Q: The target is an Imm33-like domain-containing protein from bacteria: MNDMVSERQQRICDKFDLPAQAPEPMVALAIGSLAQSPIYGTRVALPENGTISWFIHCGEHDDALDFYQPLHAEHLHEMLPQVLDYLALPSGAKFILDREGYEDVWLEV
The starting antibody Fv is: VH: QITLKESGPTLVKPTQTLTLTCTVSGFSVSRAAVHWIRQPPGKALEWLGVIHIDDRKVYNAAFMSRLTITKDNSKNQVVLTMNNMDPVDTATYYCARIKGGSEGFDYWGQGTLVTVSS VL: DIQMTQSPSSLSASVGDRVTITCKASQDIDDDLAWYQQKPGKAPKLLIYDASTRQTGVPDRFSGSGYGTDFTFTISSLQPEDIATYFCQQDYKNTITFGQGTKLEIK

The two are predicted to dock like this:
């Protein structure tokens, strides 16, 4: 039973014909990028002993080692609510969103 | 003021390649997806495809073997190329976009007639 | 592909009448449905998106409803300027298809 997937999250997965995968409680967020657009998300396969699959940033990506910070996903309600419905997309999924309704979701092979 | 404008009108012969340019102003093609849609005379609209802000393309399966959409962010233009044209491809061709907060096409070009005949 | 079937294909009504047009999707599309007005020689004009949300500047006599596969578009009191073809459009699973249209005429 996957009761950690919200109804809104399930609807996004259904829309794109992808199986739902419950998100981990933590994401990697580039907090310093939050004023920028668009919003990029990538869900990687969890590494062995890993607890974060989602990597989310806004605007330009930076290779700095401290670009992403671990964040409890519940903080996204305040910090970046636009991504919440997409967090049950499966490993290999990517999205590009903005704050005006732009939506692009696909599965990277 | 947001506008999209298709090049043309265009006359092509069967088997030739169609190229249409959509010139956009009032928003950047680097920040919005642009779609191509056509309407044969007296028939329903047919979605052809889209180019997204990251240059990723999605095409209608019915056309994907002969359809290419590209863009030039510096010119704010989107280009449709369709190979092997046939008289059944005669239609008005539109470029259009979906504005944020909407699931529908809120801005359309005026359309351009493409006629395919010998 | 998700097919959109509109009914009726044409319709005659008098000014002031209530007009109803339906679209049926071949599979569940949630509320990812839009309605358009198209006058001869013109590009389509968006009226309704997300099945029931009226686009800015669209008169409140235009409305939409539905979820899943069955959708309804209504003009509550037909006006002379409403002569046009009306059609639905779905945007589900990164595919877009349009209904064949309903030609609306004034008696």
């Amino acid at each position: 039973m996957n009761d950690m997937v919200s109804e809104r999250q399930q609807r996004i997965c259904d829309k794109f014909d992808l199986p739902a995968q419950a998100p981990e409680p933590m994401v990697a967020l580039a907090i310093g990028s939050l004023a920028q657009s668009p919003i990029y998300g990538t869900r990687v396969a969890l590494p062995e002993n890993g607890t974060i699959s989602w990597f989310i940033h806004c605007g330009e990506h930076d290779d700095a080692l401290d670009f992403y910070q671990p964040l409890h996903a519940e903080h996204l309600h305040e910090m970046l609510p636009q991504v919440l419905d997409y967090l049950a997309l499966p490993s290999g999924a990517k999205f590009i969103l903005d704050r005006e309704g732009y939506e692009d979701v696909w599965l990277e092979v | 003021q947001i506008t999209l404008k298709e090049s043309g009108p265009t006359l092509v012969k069967p088997t030739q390649t169609l190229t249409l340019t959509c010139t956009v102003s009032g928003f950047s093609v680097s920040r919005a997806a642009v779609h191509w849609i056509r309407q044969p005379p007296g028939k329903a609209l047919e979605w052809l495809g889209v180019i997204h802000i990251d240059d990723r393309k999605v095409y209608n399966a019915a056309f994907m073997s002969r359809l290419t959409i590209t863009k030039d962010n510096s010119k704010n233009q989107v280009v449709l190329t369709m190979n092997n044209m046939d008289p059944v491809d005669t239609a008005t061709y539109y470029c259009a976009r979906i504005k944020g907060g909407s699931e529908g096409f809120d801005y359309w070009g005026q359309g351009t007639l493409v006629t395919v005949s010998s | 592909d998700i097919q959109m079937t509109q009914s009726p294909s044409s319709l005659s009504a008098s000014v002031g009448d209530r007009v109803t047009i339906t679209c049926k999707a071949s599979q569940d599309i949630d509320d990812d449905l839009a309605w358009y007005q198209q006058k001869p020689g013109k590009a389509p004009k968006l009226l309704i998106y997300d099945a029931s949300t009226r686009q800015t500047g669209v008169p409140d006599r235009f409305s939409g409803s539905g979820y899943g596969t069955d959708f309804t578009f209504t003009i509550s009191s037909l006006q002379p300027e409403d002569i046009a073809t009306y059609f639905c459009q779905q945007d589900y699973k990164n595919t877009i298809t349009f209904g064949q249209g309903t030609k609306l005429e004034i008696k």

A: All structures and binding outcomes here are computed predictions, and none has been measured.

Q: Numbering sequentially along the heavy (H:) and light (L:) chains, what does H:p.Asp54Gln do?

A: H:Asp54, in CDR-H2, rests against target Ile96, near the like-charged target Asp104. Predicted affinity is essentially unchanged, so the starting design stays. Glutamine keeps the Ile96 contact, but H:Ile53 loses a backbone hydrogen bond to target Tyr102, perhaps offsetting any relief from repulsion.

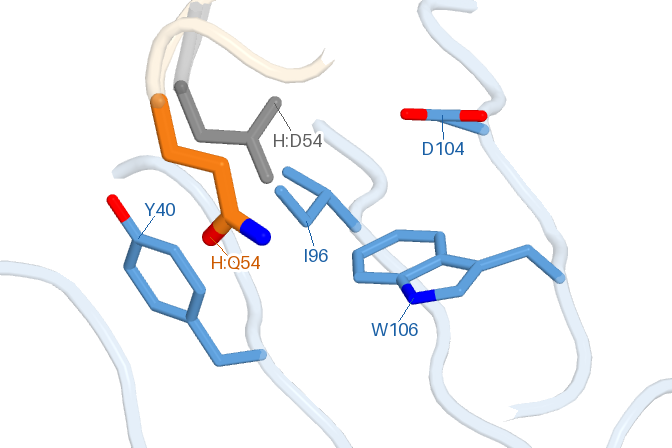
H:p.Asp54Gln, with the old side chain gray, the new one orange, and target Tyr40, Ile96, Asp104 and Trp106 blue. Only one of the repeated predictions is pictured each time, with dashes for its possible hydrogen bonds; the description keeps to bonds found in a majority of the models.

Q: What about H:p.Gly100Ser with H:p.Phe105Met?

A: In CDR-H3, H:Gly100 grazes target Glu100, Gly101 and Tyr102, while H:Phe105 makes no lasting target contact. The calculation disfavors the pair. No reliable binding arrangement emerges; the loop may need glycine's flexibility or phenylalanine's support.

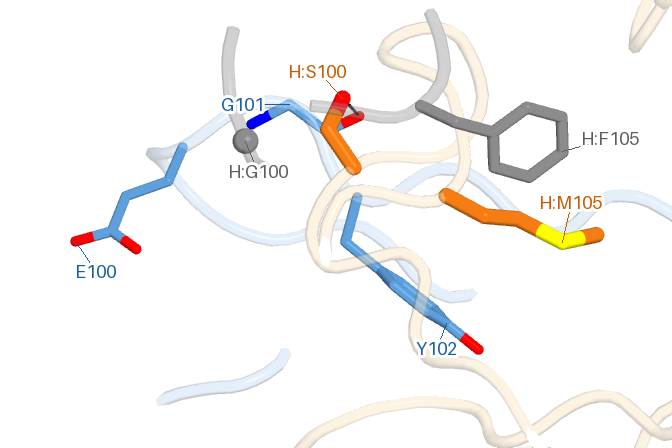
H:p.Gly100Ser and H:p.Phe105Met with target Glu100, Gly101 and Tyr102.

Q: And H:p.Asp54Met with H:p.Glu103Tyr?

A: H:Asp54 touches target Ile96; H:Glu103, in CDR-H3, forms a salt bridge with target Lys15 but lies near target Glu103. Predicted affinity holds level, and neither replacement is kept. Methionine still touches Ile96, while tyrosine finds no steady partner. Hydrogen bonds from H:Arg31 and L:Asn94 to the target backbone also disappear, so gains and losses may cancel.

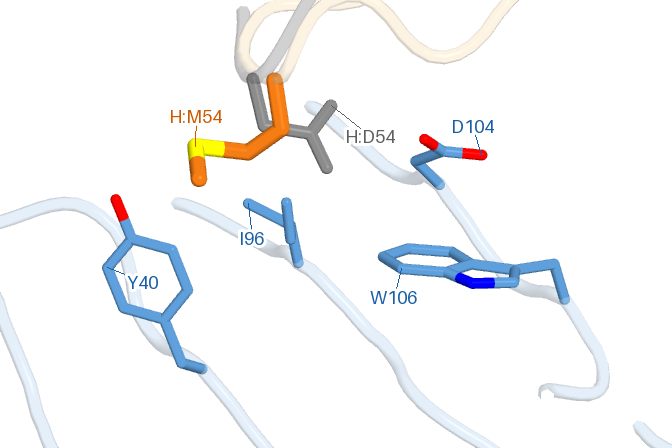
H:p.Asp54Met with target Ile96, Asp104 and Trp106.

Q: How does H:p.Ile53Asp fare?

A: H:Ile53, in CDR-H2, nestles against target Pro38, Ile96 and Tyr102. Predicted affinity is far lower. The mutant cannot be placed with confidence, probably because this largely nonpolar patch accommodates a charge poorly.

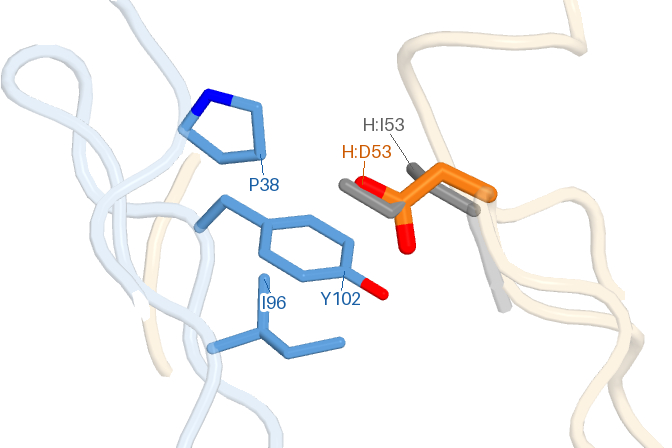
H:p.Ile53Asp laid onto the earlier design's pose, with target Pro38, Ile96 and Tyr102.

Q: What happens with H:p.Arg31Asn plus H:p.Gly100Thr?

A: H:Arg31, in CDR-H1, hydrogen-bonds to the backbone of target Ser37, and H:Gly100 brushes target Glu100 through Tyr102. The pair is predicted to destabilize the complex greatly. Its contacts are uncertain. Either replacement could be responsible, though both mutants lacking this glycine suffer, hinting that a side chain fits badly there.

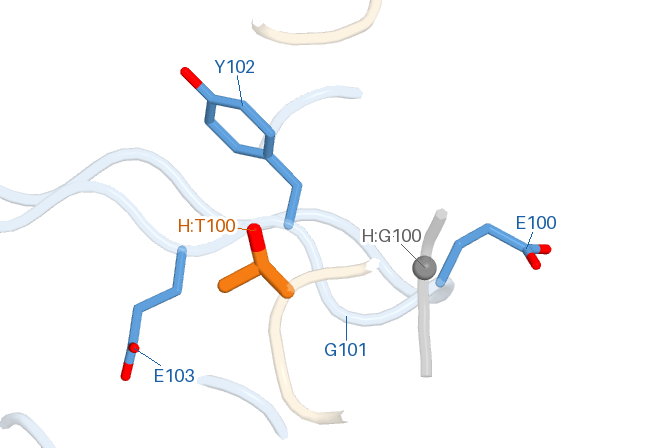
H:p.Gly100Thr superimposed on the earlier design's pose, with target Glu100 through Glu103.

Q: And H:p.Arg56Ile together with L:p.Asn94Ile?

A: H:Arg56, in CDR-H2, forms a salt bridge with target Asp104 and leans on target Trp106. L:Asn94, in CDR-L3, touches target Phe16 and hydrogen-bonds to the backbone of target Val105. The modelled interface deteriorates sharply, leaving no dependable pose. Isoleucine's side chain can supply neither polar interaction, a plausible cause, although the two effects cannot be separated.

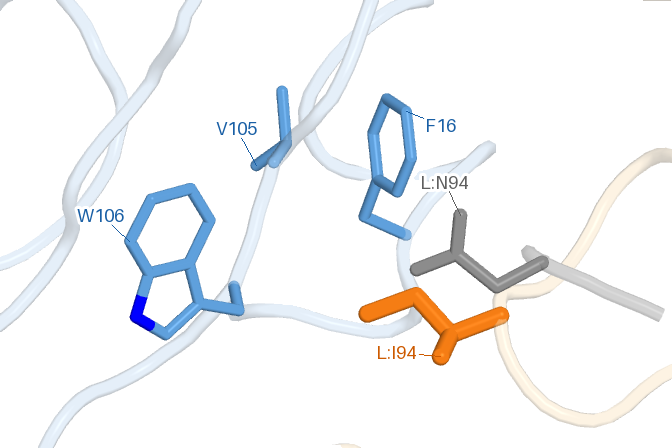
L:p.Asn94Ile with target Phe16, Val105 and Trp106.

Q: What does L:p.Asn94Arg do alone?

A: It replaces the same asparagine beside target Phe16 and Val105. Predicted affinity is lower. The binding geometry is unresolved, but arginine may be too long for this spot.

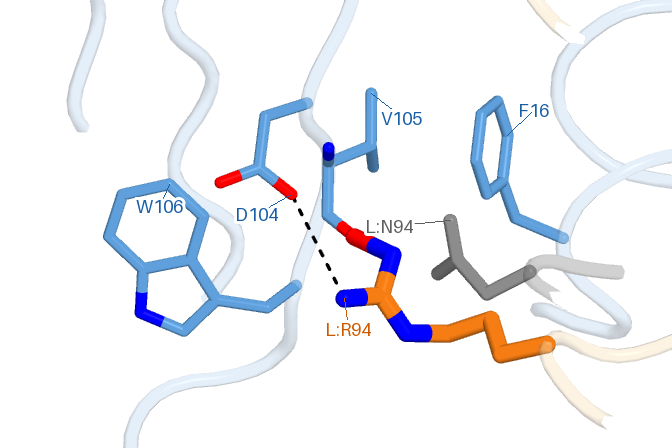
L:p.Asn94Arg with target Phe16, Asp104, Val105 and Trp106.

Q: How about H:p.Ile53Val?

A: This is again the isoleucine against target Pro38, Ile96 and Tyr102. Valine is strongly disfavored by the calculation, and no convincing complex forms. Since it is nonpolar and just one carbon smaller, the patch seems to demand a close fit as well as hydrophobicity.

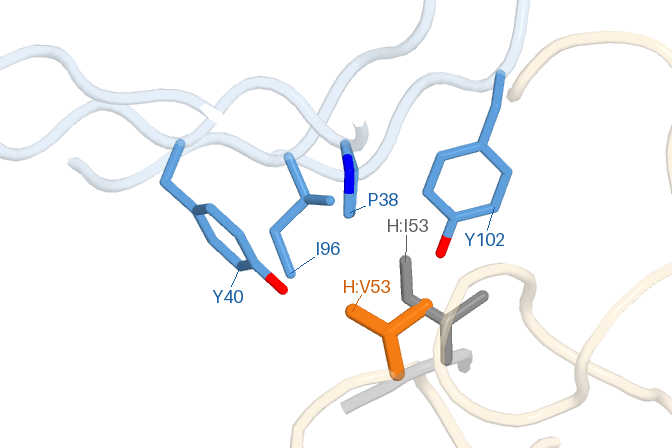
H:p.Ile53Val with target Pro38, Tyr40, Ile96 and Tyr102.

Q: And H:p.Asp54Ile?

A: The aspartate lies against target Ile96, close to target Asp104. Predicted affinity is higher, making this the best design so far. Isoleucine contacts both Ile96 and target Trp106, although L:Asn94 loses its hydrogen bond. Glutamine and methionine also remove the charge but miss Trp106, so the added packing likely explains the gain.

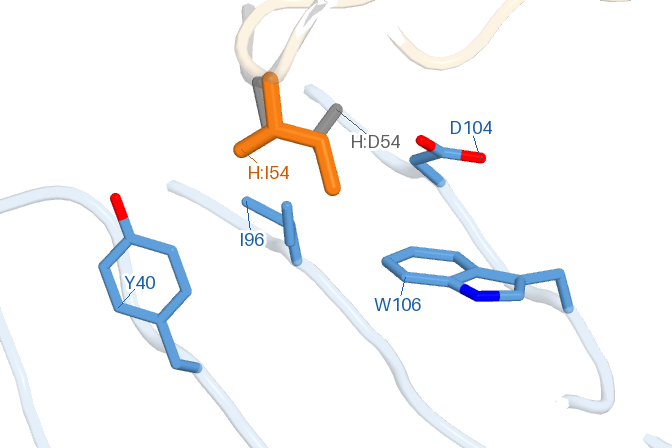
H:p.Asp54Ile with target Ile96, Asp104 and Trp106.

Q: On that background, what does L:p.Asp30Glu do?

A: L:Asp30, in CDR-L1, only skims target Arg11. The calculation shows no clear preference, so aspartate stays. The longer glutamate rests against Arg11 but also approaches target Asp14, where repulsion may cancel the benefit.

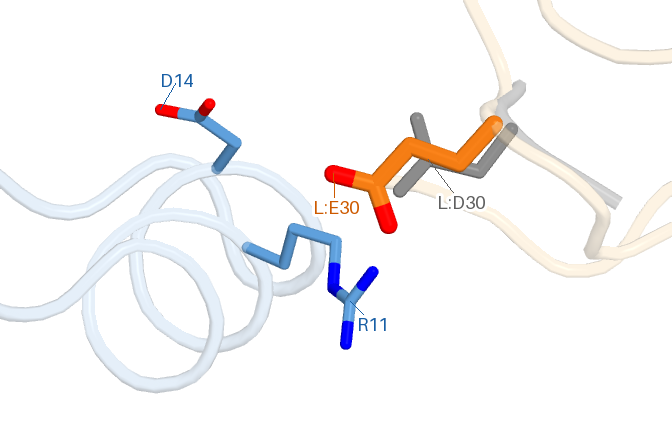
L:p.Asp30Glu with target Arg11 and Asp14.

Q: What about L:p.Tyr92Trp?

A: L:Tyr92, in CDR-L3, lies against Asp14 and Lys15 on a target helix. The replacement is predicted to stabilize the complex and is carried forward. Tryptophan keeps both contacts and adds target Arg11, probably because its larger ring system covers more of the helix.

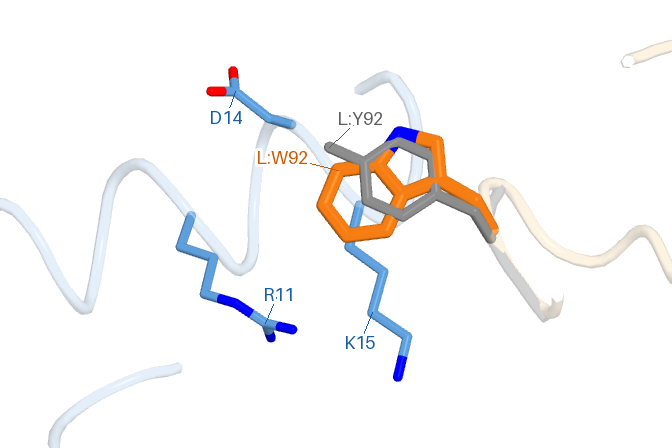
L:p.Tyr92Trp with target Arg11, Asp14 and Lys15.

Q: How does H:p.Arg56Tyr fare?

A: The arginine still pairs with target Asp104 and touches target Trp106. Predicted affinity is much lower, with no trustworthy pose. Tyrosine offers packing but no positive charge, suggesting that the salt bridge matters, consistent with the earlier mutant carrying isoleucine here.

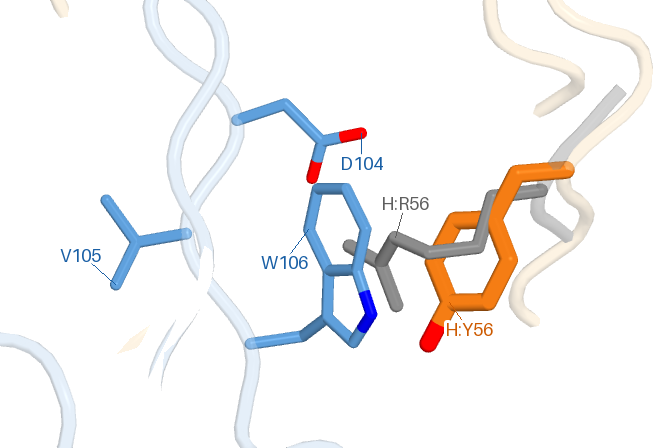
H:p.Arg56Tyr overlaid on the earlier design's pose, with target Asp104, Val105 and Trp106.

Q: And H:p.Gly101Lys with L:p.Ile29Val?

A: In the best design so far, H:Gly101 of CDR-H3 shares a backbone hydrogen bond with target Gly101; L:Ile29, in CDR-L1, has no persistent target contact. The modelled interface improves, and both replacements are kept. Lysine preserves the bond and lies against target Glu103, valine stays off the target, and L:Asn94 loses contact with target Phe16. A positive side chain beside glutamate may help, but neither replacement is assessed alone.

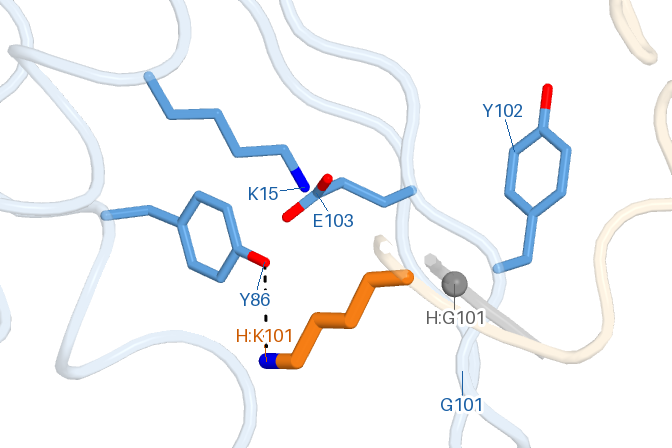
H:p.Gly101Lys with target Lys15, Tyr86, Gly101, Tyr102 and Glu103.

Q: What happens with L:p.Thr95Pro?

A: L:Thr95, in CDR-L3, has no stable contact with the target. Proline is predicted to destabilize the complex. It makes no contact either, yet L:Asp32 loses salt bridges to target Arg11 and Lys15, and L:Lys93 trades its hydrogen bond with the target backbone at Lys15 for one at Asp14. Proline's rigid ring may reshape the loop and shift its neighbors.

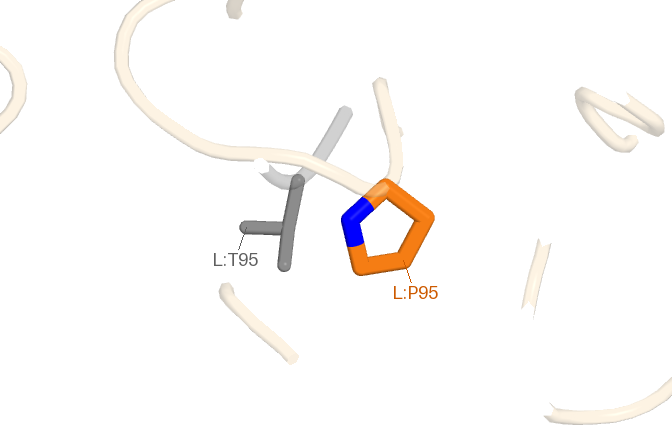
L:p.Thr95Pro, with no target residue close enough to draw.

Q: And H:p.Val29Leu?

A: H:Val29, in CDR-H1, does not steadily engage the target. Predicted affinity is about the same, so valine remains. Leucine also stays off the interface, which probably explains the indifference.

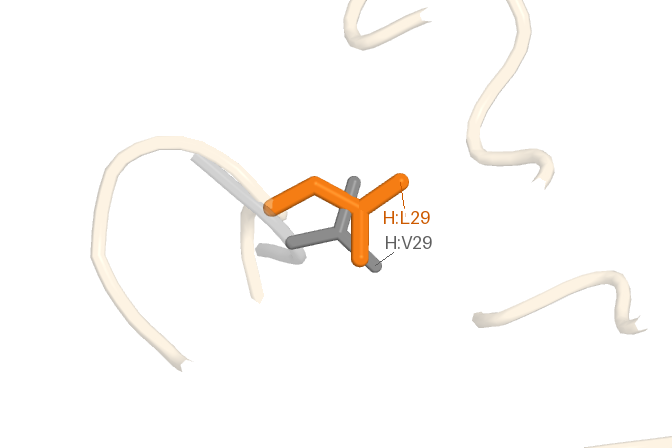
H:p.Val29Leu, with no target residue within drawing range.

Q: Which design is best overall?

A: The one combining H:p.Asp54Ile, H:p.Gly101Lys, L:p.Ile29Val and L:p.Tyr92Trp, with a confidently modelled interface and far higher predicted affinity than the start. Its sequence is: VH: QITLKESGPTLVKPTQTLTLTCTVSGFSVSRAAVHWIRQPPGKALEWLGVIHIIDRKVYNAAFMSRLTITKDNSKNQVVLTMNNMDPVDTATYYCARIKGKSEGFDYWGQGTLVTVSS VL: DIQMTQSPSSLSASVGDRVTITCKASQDVDDDLAWYQQKPGKAPKLLIYDASTRQTGVPDRFSGSGYGTDFTFTISSLQPEDIATYFCQQDWKNTITFGQGTKLEIK

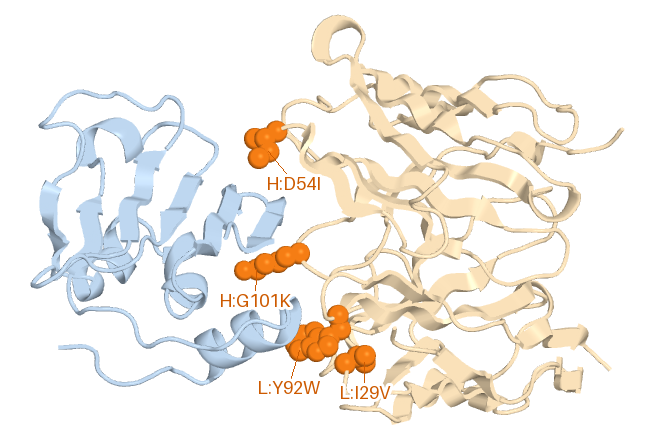
The final complex, with the target pale blue, the binder pale orange and side chains that differ from the start as orange spheres.

Q: What does this target want from a binder?

A: The predictions favor closely fitting nonpolar side chains in CDR-H2: H:Ile53 against target Pro38, Ile96 and Tyr102, and H:Ile54 against target Ile96 and Trp106. Beside them, H:His52 hydrogen-bonds to target Tyr102, and H:Arg56 supplies a positive partner for target Asp104. H:Lys101, favored together with L:Val29, reaches target Glu103.

At the target helix, they favor a broad aromatic, L:Trp92, flanked by complementary charges. L:Asp30, L:Asp31 and L:Asp32 pair with target Arg11, L:Asp32 also with target Lys15, and L:Lys93 with nearby target Asp17.

They disfavor shrinking H:Ile53 or making it acidic, giving up H:Arg56, and putting arginine at L:94 or proline at L:95. Replacing H:Gly100 also looks risky, though that evidence comes only from paired replacements.